Designing a minibinder against gas vesicle protein K

The target is gas vesicle protein K, or possibly one domain of it, a protein associated with the gas-filled compartments that help some microbes float. Its binding site is mostly helical and mixes nonpolar side chains with polar and charged ones.

Target sequence: MPLEIDADNLKHGLLGLVIALLEIIKDALKLQALARMDDGSLEENEIERLGRAMLDLDRAIEEMKLEQGVTESVKSVRDGLDRIVDDVVDRILNPRRWEEELD

Starting binder, 91 residues: SSFTEEFIEILEEIVEIDDDDEDEEEERLFEELLKLERKYGLSRRQRYAFTLLFEAVAIAKKLFGDEKTIEKFLAIAIELAELAAEFLGVQ

A model of the two together, with the target as the first chain:
């Protein structure tokens, strides 16, 4: 059963992957914004705009998942890529670690 | 103009690529992204974020069969690019 692949299943899998990438980027940016709120480097208007942008993104991403029928595929990608998700988030939030390795 | 405005223009050009020369046009646009990143002096973390967005849109363009769906995906990517610029410190 899980080894049967046709064009529609492949398309849904790849759509799930690219939508999961968008969610991972969104989550990483949310964590960055929360860190800046904790250290006081965001003004109140920036916090309010961030909140509205995150709500709008969540709505748009959920609508896309439903329209394309890929909600479960996105969940599977994120569950199956837990270590890769953590690595992407770490690279966005922790740039000195990998930049120091390059020169 | 800003890095973010020019980056969004690149994403919009990806969506407009004709089917019969997609690979060549994607390569050209990726080289334009690299030039843009050097022009604005982006760090590696900043480049990584925008490279991921570029690749996500390029893949989605190839996968989605209708213009409305591609436009919705592009709108999400544009919003993420604006947030990335703000929170990763890009002008």
């Amino acid at each position: 059963m899980p080894l049967e692949i046709d064009a529609d299943n492949l398309k849904h899998g790849l759509l799930g992957l690219v939508i999961a990438l968008l969610e991972i980027i969104k989550d990483a940016l949310k964590l960055q914004a929360l860190a800046r709120m904790d250290d006081g480097s965001l003004e109140e208007n920036e916090i309010e705009r961030l909140g509205r942008a995150m709500l709008d993104l969540d709505r748009a991403i959920e609508e896309m998942k439903l329209e394309q029928g890929v909600t479960e595929s996105v969940k599977s990608v994120r569950d199956g890529l837990d270590r890769i998700v953590d690595d992407v988030v770490d690279r966005i939030l922790n740039p000195r670690r990998w930049e120091e390795e390059l020169d | 103009s800003s890095f973010t405005e020019e980056f969004i223009e690149i994403l919009e050009e990806i969506v407009e690529i004709d089917d019969d020369d997609e690979d060549e046009e994607e390569e050209r646009l990726f080289e334009e992204l690299l030039k843009l990143e050097r022009k604005y002096g982006l760090s590696r973390r900043q480049r990584y974020a925008f490279t991921l967005l570029f690749e996500a849109v390029a893949i989605a363009k190839k996968l989605f069969g209708d213009e409305k769906t591609i436009e919705k995906f592009l709108a999400i990517a544009i919003e993420l690019a604006e947030l990335a610029a703000e929170f990763l410190g890009v002008q």

All structures and changes in binding described here are computed predictions, not laboratory measurements. The binder meets the target mainly through its third and fourth helices. Each design is made from the current lead, the best design so far, and ranked against it.

The first design combines Ala56Leu, Phe87Ile and Gly89Lys. Ala56, in helix 3, only grazes the target's Val18 and Leu22. Phe87, in helix 4, rests against the target's Ala33, Arg36, Leu42 and Leu50, while Gly89, just past that helix, has no lasting contact. How do these changes fare?

Result: The design ranks better and becomes the current lead. Leu56 meets the target's Val18, Leu21 and Leu22. Ile87 sits among its Leu29, Gln32, Ala33 and Leu50 and makes a backbone hydrogen bond to its Arg36, which Lys89 also touches despite their shared charge. Improved nonpolar packing is plausible, though this design cannot apportion the credit.

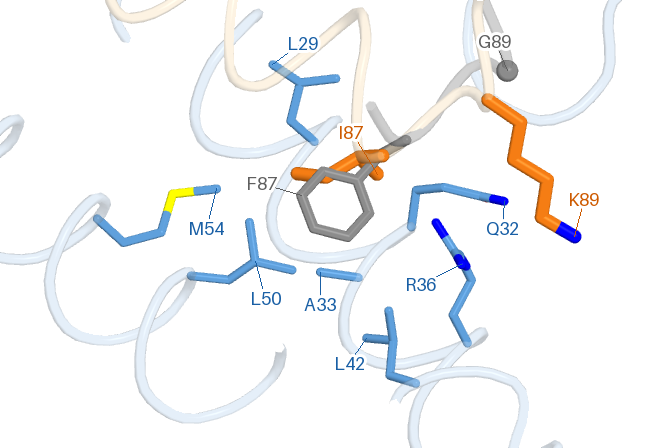
Phe87Ile and Gly89Lys near the target's Leu29, Ala33, Arg36 and Leu50, with old side chains gray, new ones orange and target residues blue. Each close-up shows one of several predicted models, with close polar atoms joined by dashes; the description keeps to bonds found in a majority of the models.

The binder's Thr69, in helix 4, leans on the target's Gln68 and hydrogen bonds to it. What happens with Thr69Ser, which removes a methyl group?

Result: It ranks better, and Ser69 is carried forward. The hydrogen bond survives without the packing, and the binder's Phe64 now reaches the target's Met64. The hydroxyl seems to be the useful part, and a smaller side chain may let its neighbors settle.

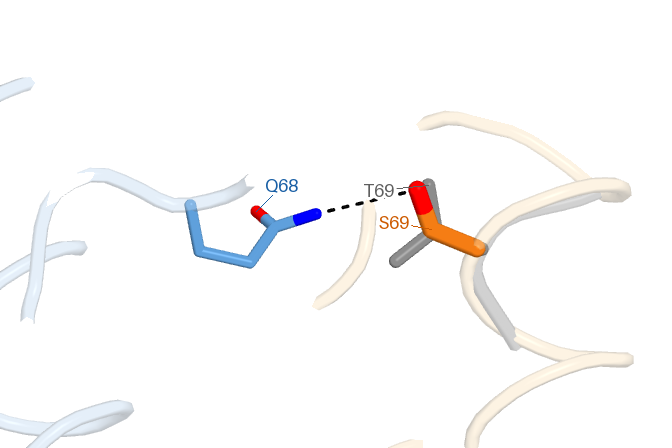
Thr69Ser beside the target's Gln68.

Next come Ser69Thr, Phe73Tyr and Leu88Asn, all in helix 4. Ser69 bonds to the target's Gln68, Phe73 lies against its Val18, Leu22 and Met64, and Leu88 touches its Leu29. Where does this combination rank?

Result: It ranks worse. Thr69 keeps the bond, Tyr73 adds one to the backbone of the target's Val18, and Asn88 trades its nonpolar contact for a bond to the target's Gln32. Polar groups must give up water to form such bonds, which may cancel the benefit, and the return to threonine probably costs something too.

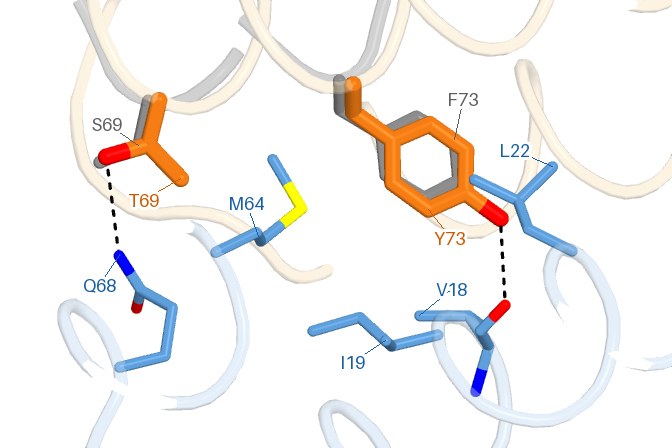
Phe73Tyr and Ser69Thr with the target's Val18, Ile19, Leu22, Met64 and Gln68.

The binder's Glu86, in helix 4, forms a salt bridge with the target's Arg49 but also lies near its negative Glu46. It touches the target's Leu50 and makes a backbone hydrogen bond to its Arg36. What does reversing the charge with Glu86Arg do?

Result: The design ranks worse. Arg86 keeps the backbone bond and the Leu50 contact, but now puts a positive charge near Arg49. The salt bridge appears to be worth more than relief from Glu46.

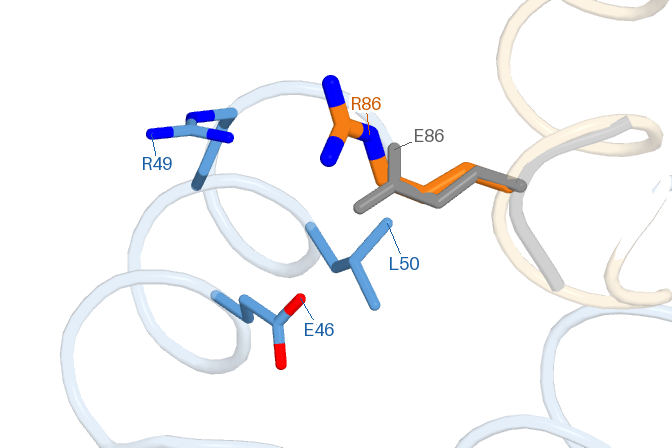
Glu86Arg near the target's Glu46, Arg49 and Leu50.

In the middle of helix 4, Phe73 covers the target's Val18, Leu22 and Met64, and Ile76 nestles among its Leu22, Leu57, Ala60, Ile61 and Met64. How does the site take Phe73Trp with Ile76Leu?

Result: The pair ranks worse. Trp73 gains the target's Ile19 but loses its Met64, and Leu76 no longer reaches its Leu57. Both remain nonpolar, so shape is the likely problem, at either position or both.

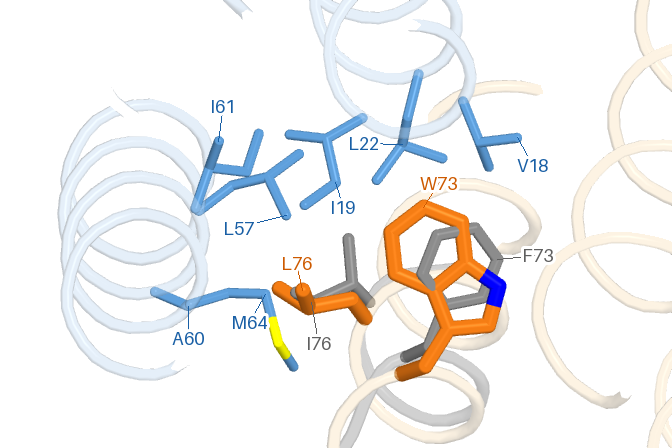
Ile76Leu and Phe73Trp among the target's Val18, Ile19, Leu22, Leu57, Ile61 and Met64.

Another design joins Ala60Thr, Ile76Val and Glu86Ile. The binder's Ala60, in helix 3, brushes the target's Val18, Ile76 fills the pocket beside its Leu22 and Ile61, and Glu86 pairs with its Arg49. What follows?

Result: This ranks worse. Thr60 still hardly meets the target, Val76 retains only the Leu22 contact, and Ile86 lies against the target's Glu46 and Arg49 with no charge to offer. An underfilled pocket and a missing salt bridge could both contribute.

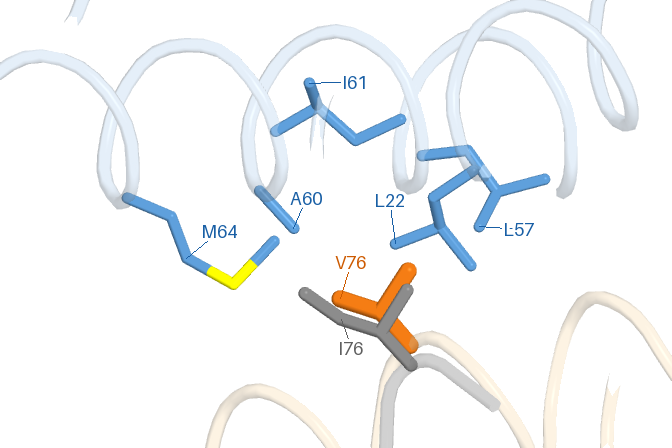
Ile76Val with the target's Leu22, Leu57, Ala60, Ile61 and Met64.

Now consider Arg45Gln, Leu56Phe and Lys89Leu. Arg45, in helix 3, touches the target's Ile92, Leu56 meets its Leu21 and Leu22, and Lys89 lies along its Arg36. How does this set compare?

Result: It ranks far worse. Gln45 loses steady contact and Leu89 only skims Arg36. Phe56 extends to the target's Ile25, while the binder's Leu53 loses its hold on that residue. The ring may crowd its neighbor, but the losses at 45 and 89 could matter as much.

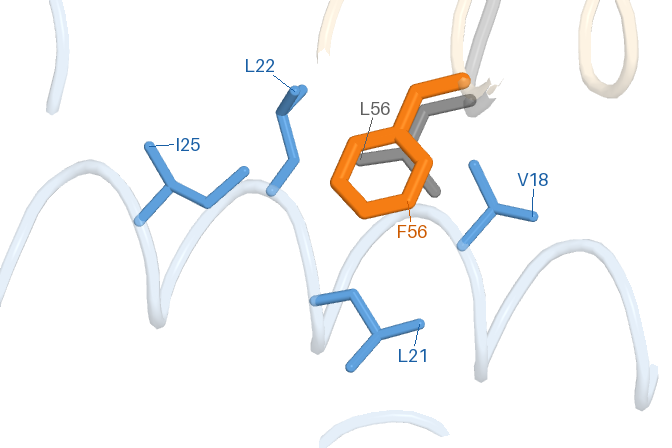
Leu56Phe beside the target's Val18, Leu21, Leu22 and Ile25.

Tyr48, in helix 3, rests on the target's Ile92, and Lys72, in helix 4, forms a salt bridge with its Glu67. What comes of Tyr48Arg and Lys72Arg together?

Result: The design ranks worse. Arg72 bridges to both Glu63 and Glu67 of the target, while Arg48 leaves Ile92 for the target's Trp98. Losing the aromatic cover over Ile92 may outweigh the added charge pairing.

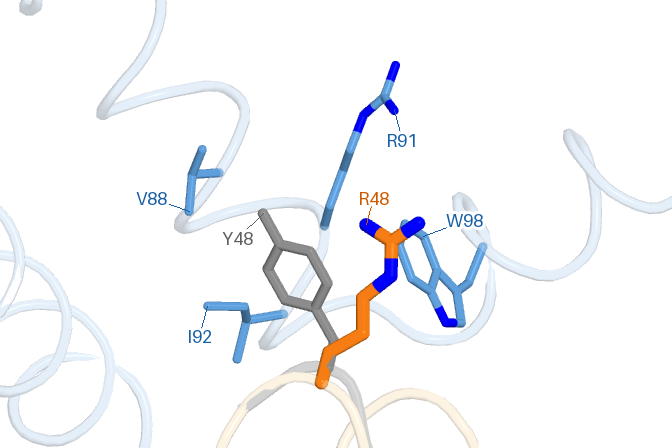
Tyr48Arg near the target's Val88, Arg91, Ile92 and Trp98.

The binder's Phe64, in the loop between helices 3 and 4, contacts the target's Leu15, Met64 and Gln68. What is the effect of Phe64Leu?

Result: It ranks better and becomes the current lead. Leu64 keeps Leu15 and Gln68 but lets go of Met64, and the binder's Leu56 regains the target's Val18. The contacts alone do not explain the gain, though a smaller nonpolar side chain may fit this turn more comfortably.

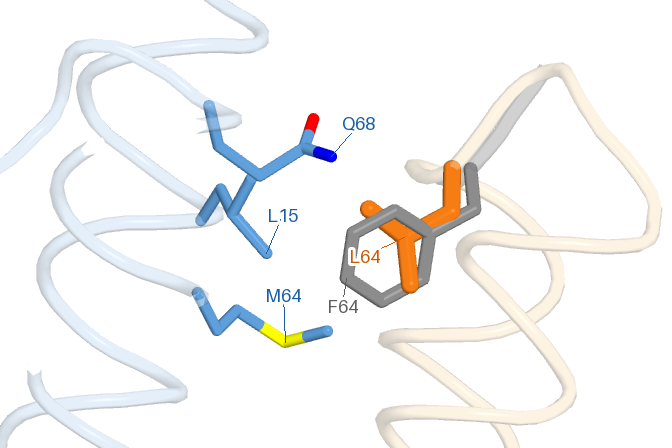
Phe64Leu with the target's Leu15, Met64 and Gln68.

The binder's Ile87 touches the target's Leu29, Gln32, Ala33 and Leu50, with a backbone hydrogen bond to its Arg36. What happens when Ile87Phe restores the starting residue?

Result: The reversal ranks worse. Phe87 keeps only Ala33 and Leu50, and the backbone bond disappears. This isolated change supports isoleucine here, probably because its compact shape lets the helix end sit close to the target.

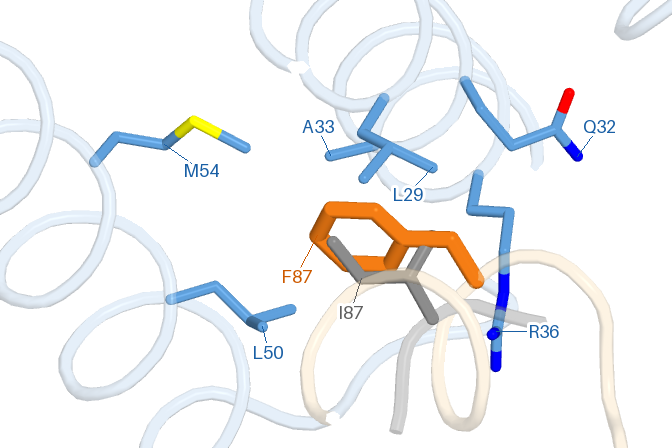
Ile87Phe among the target's Leu29, Gln32, Ala33, Arg36, Leu50 and Met54.

Leu63Val, Lys72Asn and Leu83Trp are tried together. Leu63, at the end of helix 3, meets the target's Lys11, Leu14 and Leu15. Lys72 pairs with its Glu63 and Glu67, and Leu83, in helix 4, lies on its Ala53 and Met54. How does the binder respond?

Result: It ranks far worse, and the prediction cannot place it reliably on the target, so no new contacts can be read. A shortened nonpolar side chain, a lost charge and a bulky ring are all possible causes.

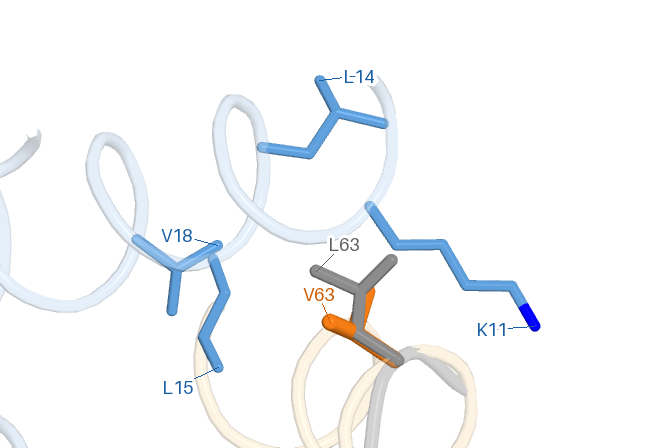
Leu63Val, with the variant laid onto the earlier design's pose, near the target's Lys11, Leu14, Leu15 and Val18.

In helix 3, Ala49 makes no lasting contact with the target, while Ile59 touches its Val18. What do Ala49Ile and Ile59Ala do as a pair?

Result: The design ranks better, and both changes join the current lead. Ile49 reaches the target's Ile92, while Ala59 only grazes Val18. The new nonpolar contact may help, or the smaller residue may ease the fit; neither change is tested alone.

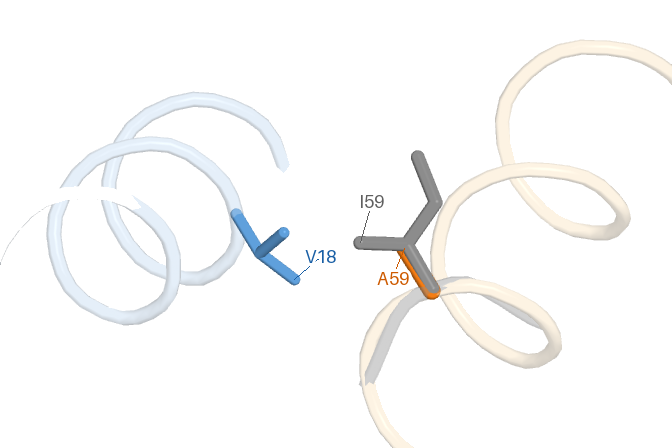
Ile59Ala near the target's Val18, with the old binder laid onto the new pose.

The next design carries Leu56Lys, Ile76Thr and Leu88Phe. Leu56 covers the target's Val18, Leu21 and Leu22, Ile76 meets its Leu22, Ala60, Ile61 and Met64, and Leu88 touches its Leu29. Where does this one land?

Result: It ranks worse. Phe88 spreads onto the target's Gln32 and Ile92, but Lys56 loses Leu22 and Thr76 loses Ala60 and Ile61. A charge and a hydroxyl in such nonpolar surroundings are the likely burden.

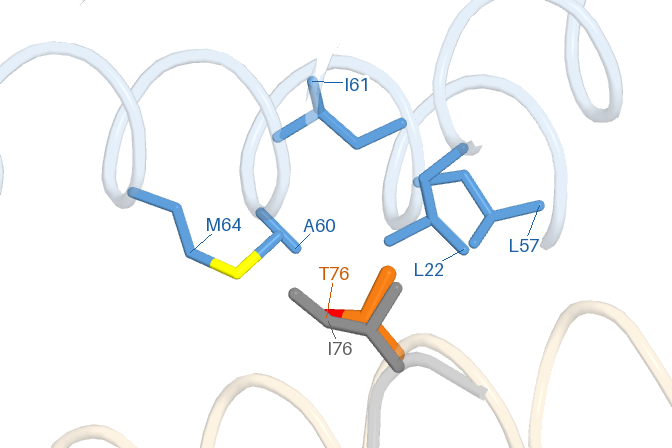
Ile76Thr with the target's Leu22, Leu57, Ala60, Ile61 and Met64.

Thr4, in helix 1, has no steady contact with the target, and Leu83 lies against its Ala53, Met54 and Leu57. What about Thr4Pro with Leu83Ile?

Result: The design ranks about the same, and the current lead stays. Pro4 remains out of contact, while Ile83 keeps Ala53 and swaps its other partners for the target's Leu29 and Leu50. One set of nonpolar contacts seems to stand in for another.

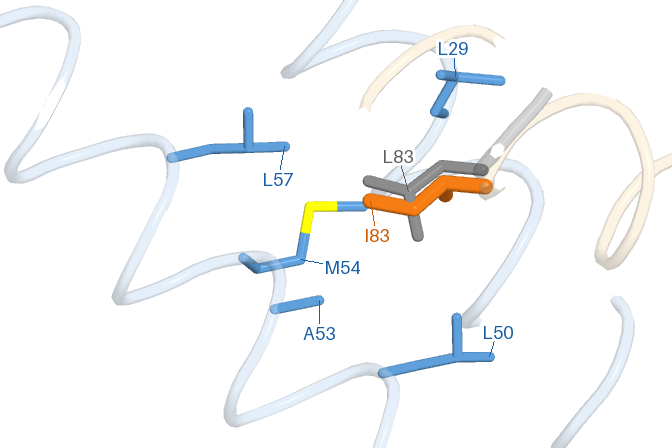
Leu83Ile among the target's Leu29, Leu50, Ala53, Met54 and Leu57.

Take Arg44Ala, Leu64Phe and Leu80Phe. Arg44, in helix 3, lies against the target's Trp98, Leu64 meets its Leu15 and Gln68, and Leu80, in helix 4, contacts its Leu22, Lys26 and Leu57. How do they rank together?

Result: They rank far worse. Ala44 loses Trp98, and Phe64, already the less favored choice, again reaches the target's Met64. Phe80 adds the target's Ile25 and Leu29, but the binder's Leu53, Ile76 and Glu79 all lose contacts, suggesting that the ring may wedge the surfaces apart.

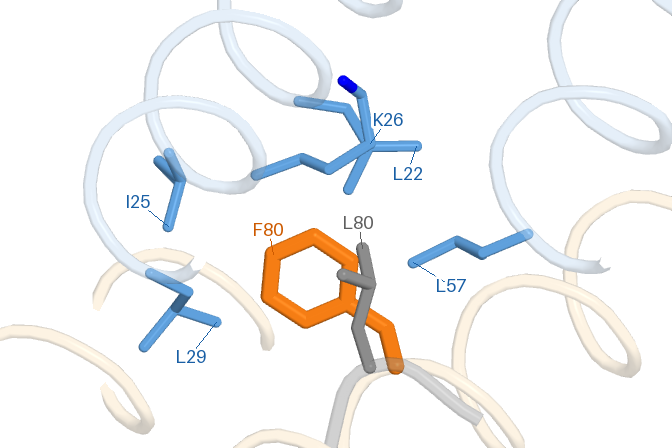
Leu80Phe with the target's Leu22, Ile25, Lys26, Leu29 and Leu57.

Another combination is Leu64Phe, Ser69Asn and Glu79Gln. Leu64 touches the target's Leu15 and Gln68, Ser69 bonds to that same Gln68, and Glu79, in helix 4, leans on its Leu57. What is the outcome?

Result: The design ranks worse. Asn69 and Gln79 preserve the old interactions, and Phe64 adds the target's Met64. The return to phenylalanine could be enough to account for the drop, so little can be concluded about the other changes.

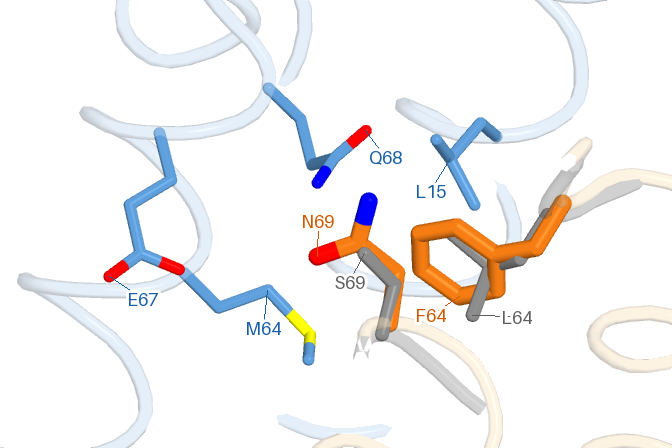
Leu64Phe and Ser69Asn near the target's Leu15, Met64, Glu67 and Gln68.

Leu64Thr puts a small, partly polar side chain where the binder's leucine meets the target's Leu15 and Gln68. How does it compare?

Result: It ranks worse. Thr64 has no lasting contact, even though the binder's Phe73 now reaches the target's Leu15 and Ile19. Threonine is probably too short and polar to take over leucine's role.

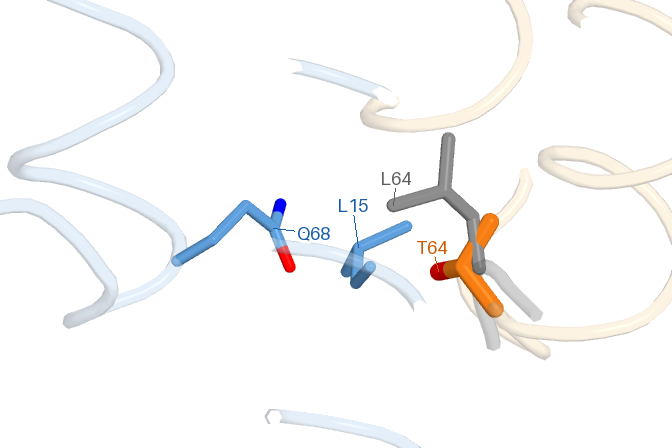
Leu64Thr beside the target's Leu15 and Gln68.

In the current lead, Arg45 only skims the target's Gln32, Ile92, Leu93 and Pro95, while Ile76 sits among its Leu22, Ala60, Ile61 and Met64. What do Arg45Met and Ile76Phe bring?

Result: The pair ranks worse. Met45 settles against Ile92 and Pro95, and Phe76 keeps the old partners and adds the target's Leu57. These contacts do not explain the decline, though the ring may strain the pocket.

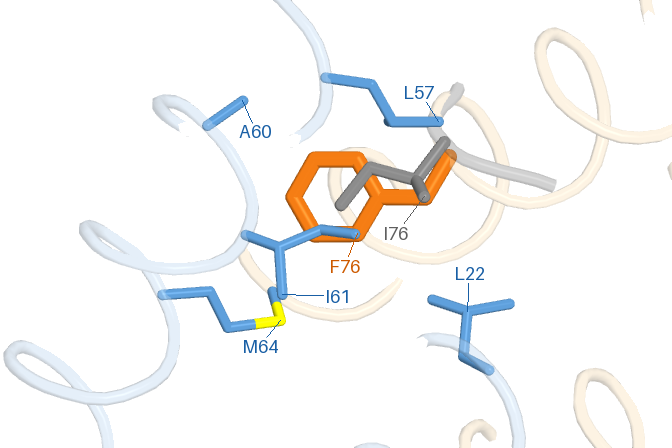
Ile76Phe among the target's Leu22, Leu57, Ala60, Ile61 and Met64.

Leu64Glu places a negative charge on the loop residue that touches the target's Leu15 and Gln68. What does that do?

Result: It ranks worse. Glu64 keeps Leu15, loses Gln68 and forms no salt bridge. An unpaired charge beside a leucine is probably a poor substitute for nonpolar packing.

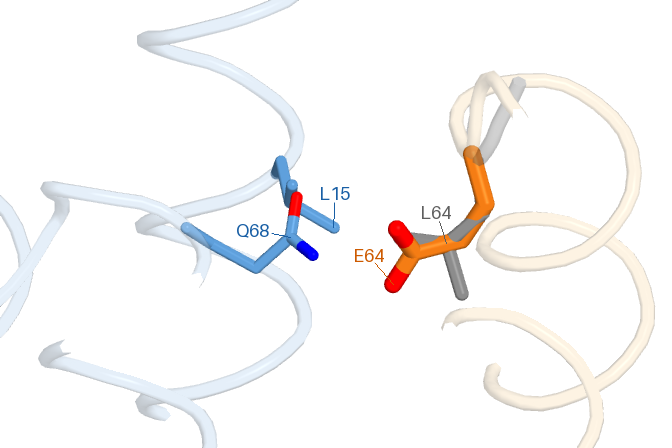
Leu64Glu beside the target's Leu15 and Gln68.

The best design overall carries Ala49Ile, Ala56Leu, Ile59Ala, Phe64Leu, Thr69Ser, Phe87Ile and Gly89Lys. It ranks far better than the start, and its interface is predicted with confidence.

Its sequence: SSFTEEFIEILEEIVEIDDDDEDEEEERLFEELLKLERKYGLSRRQRYIFTLLFELVAAAKKLLGDEKSIEKFLAIAIELAELAAEILKVQ

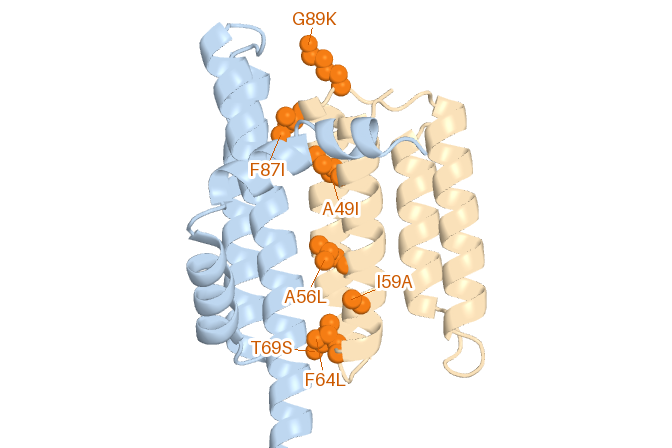
The whole final complex, with the target pale blue, the binder pale orange and the side chains that differ from the start as orange spheres.

The predictions favor a nonpolar core of well-fitted side chains. The binder's Leu56, Phe73, Ile76 and Leu80 surround the target's Leu22 and reach its Val18, Leu21, Leu57, Ile61 and Met64. The binder's Leu52 and Leu53 cover the target's Ile25, and position 83 appears to accept leucine or isoleucine. Designs that alter 56, 73, 76 or 80 from these choices all rank worse, although always with other changes present.

The clearest preferences come from single changes to the binder: leucine at 64 against the target's Leu15, serine at 69 bonding to its Gln68, glutamate at 86 pairing with its Arg49, and isoleucine at 87 beside its Leu29 and Leu50. With less direct evidence, the predictions also favor keeping the binder's Leu63 on the target's Leu14 and Leu15, Lys72 near its Glu67, Tyr48 and Ile49 over its Ile92, and Arg44 against its Trp98.

They disfavor larger rings in the core, phenylalanine at binder positions 64 and 87, polar or charged groups in place of well-packed nonpolar ones, and a positive charge facing the target's Arg49. On this target, predicted binding seems to depend more on how well a side chain fits than on how many residues it touches.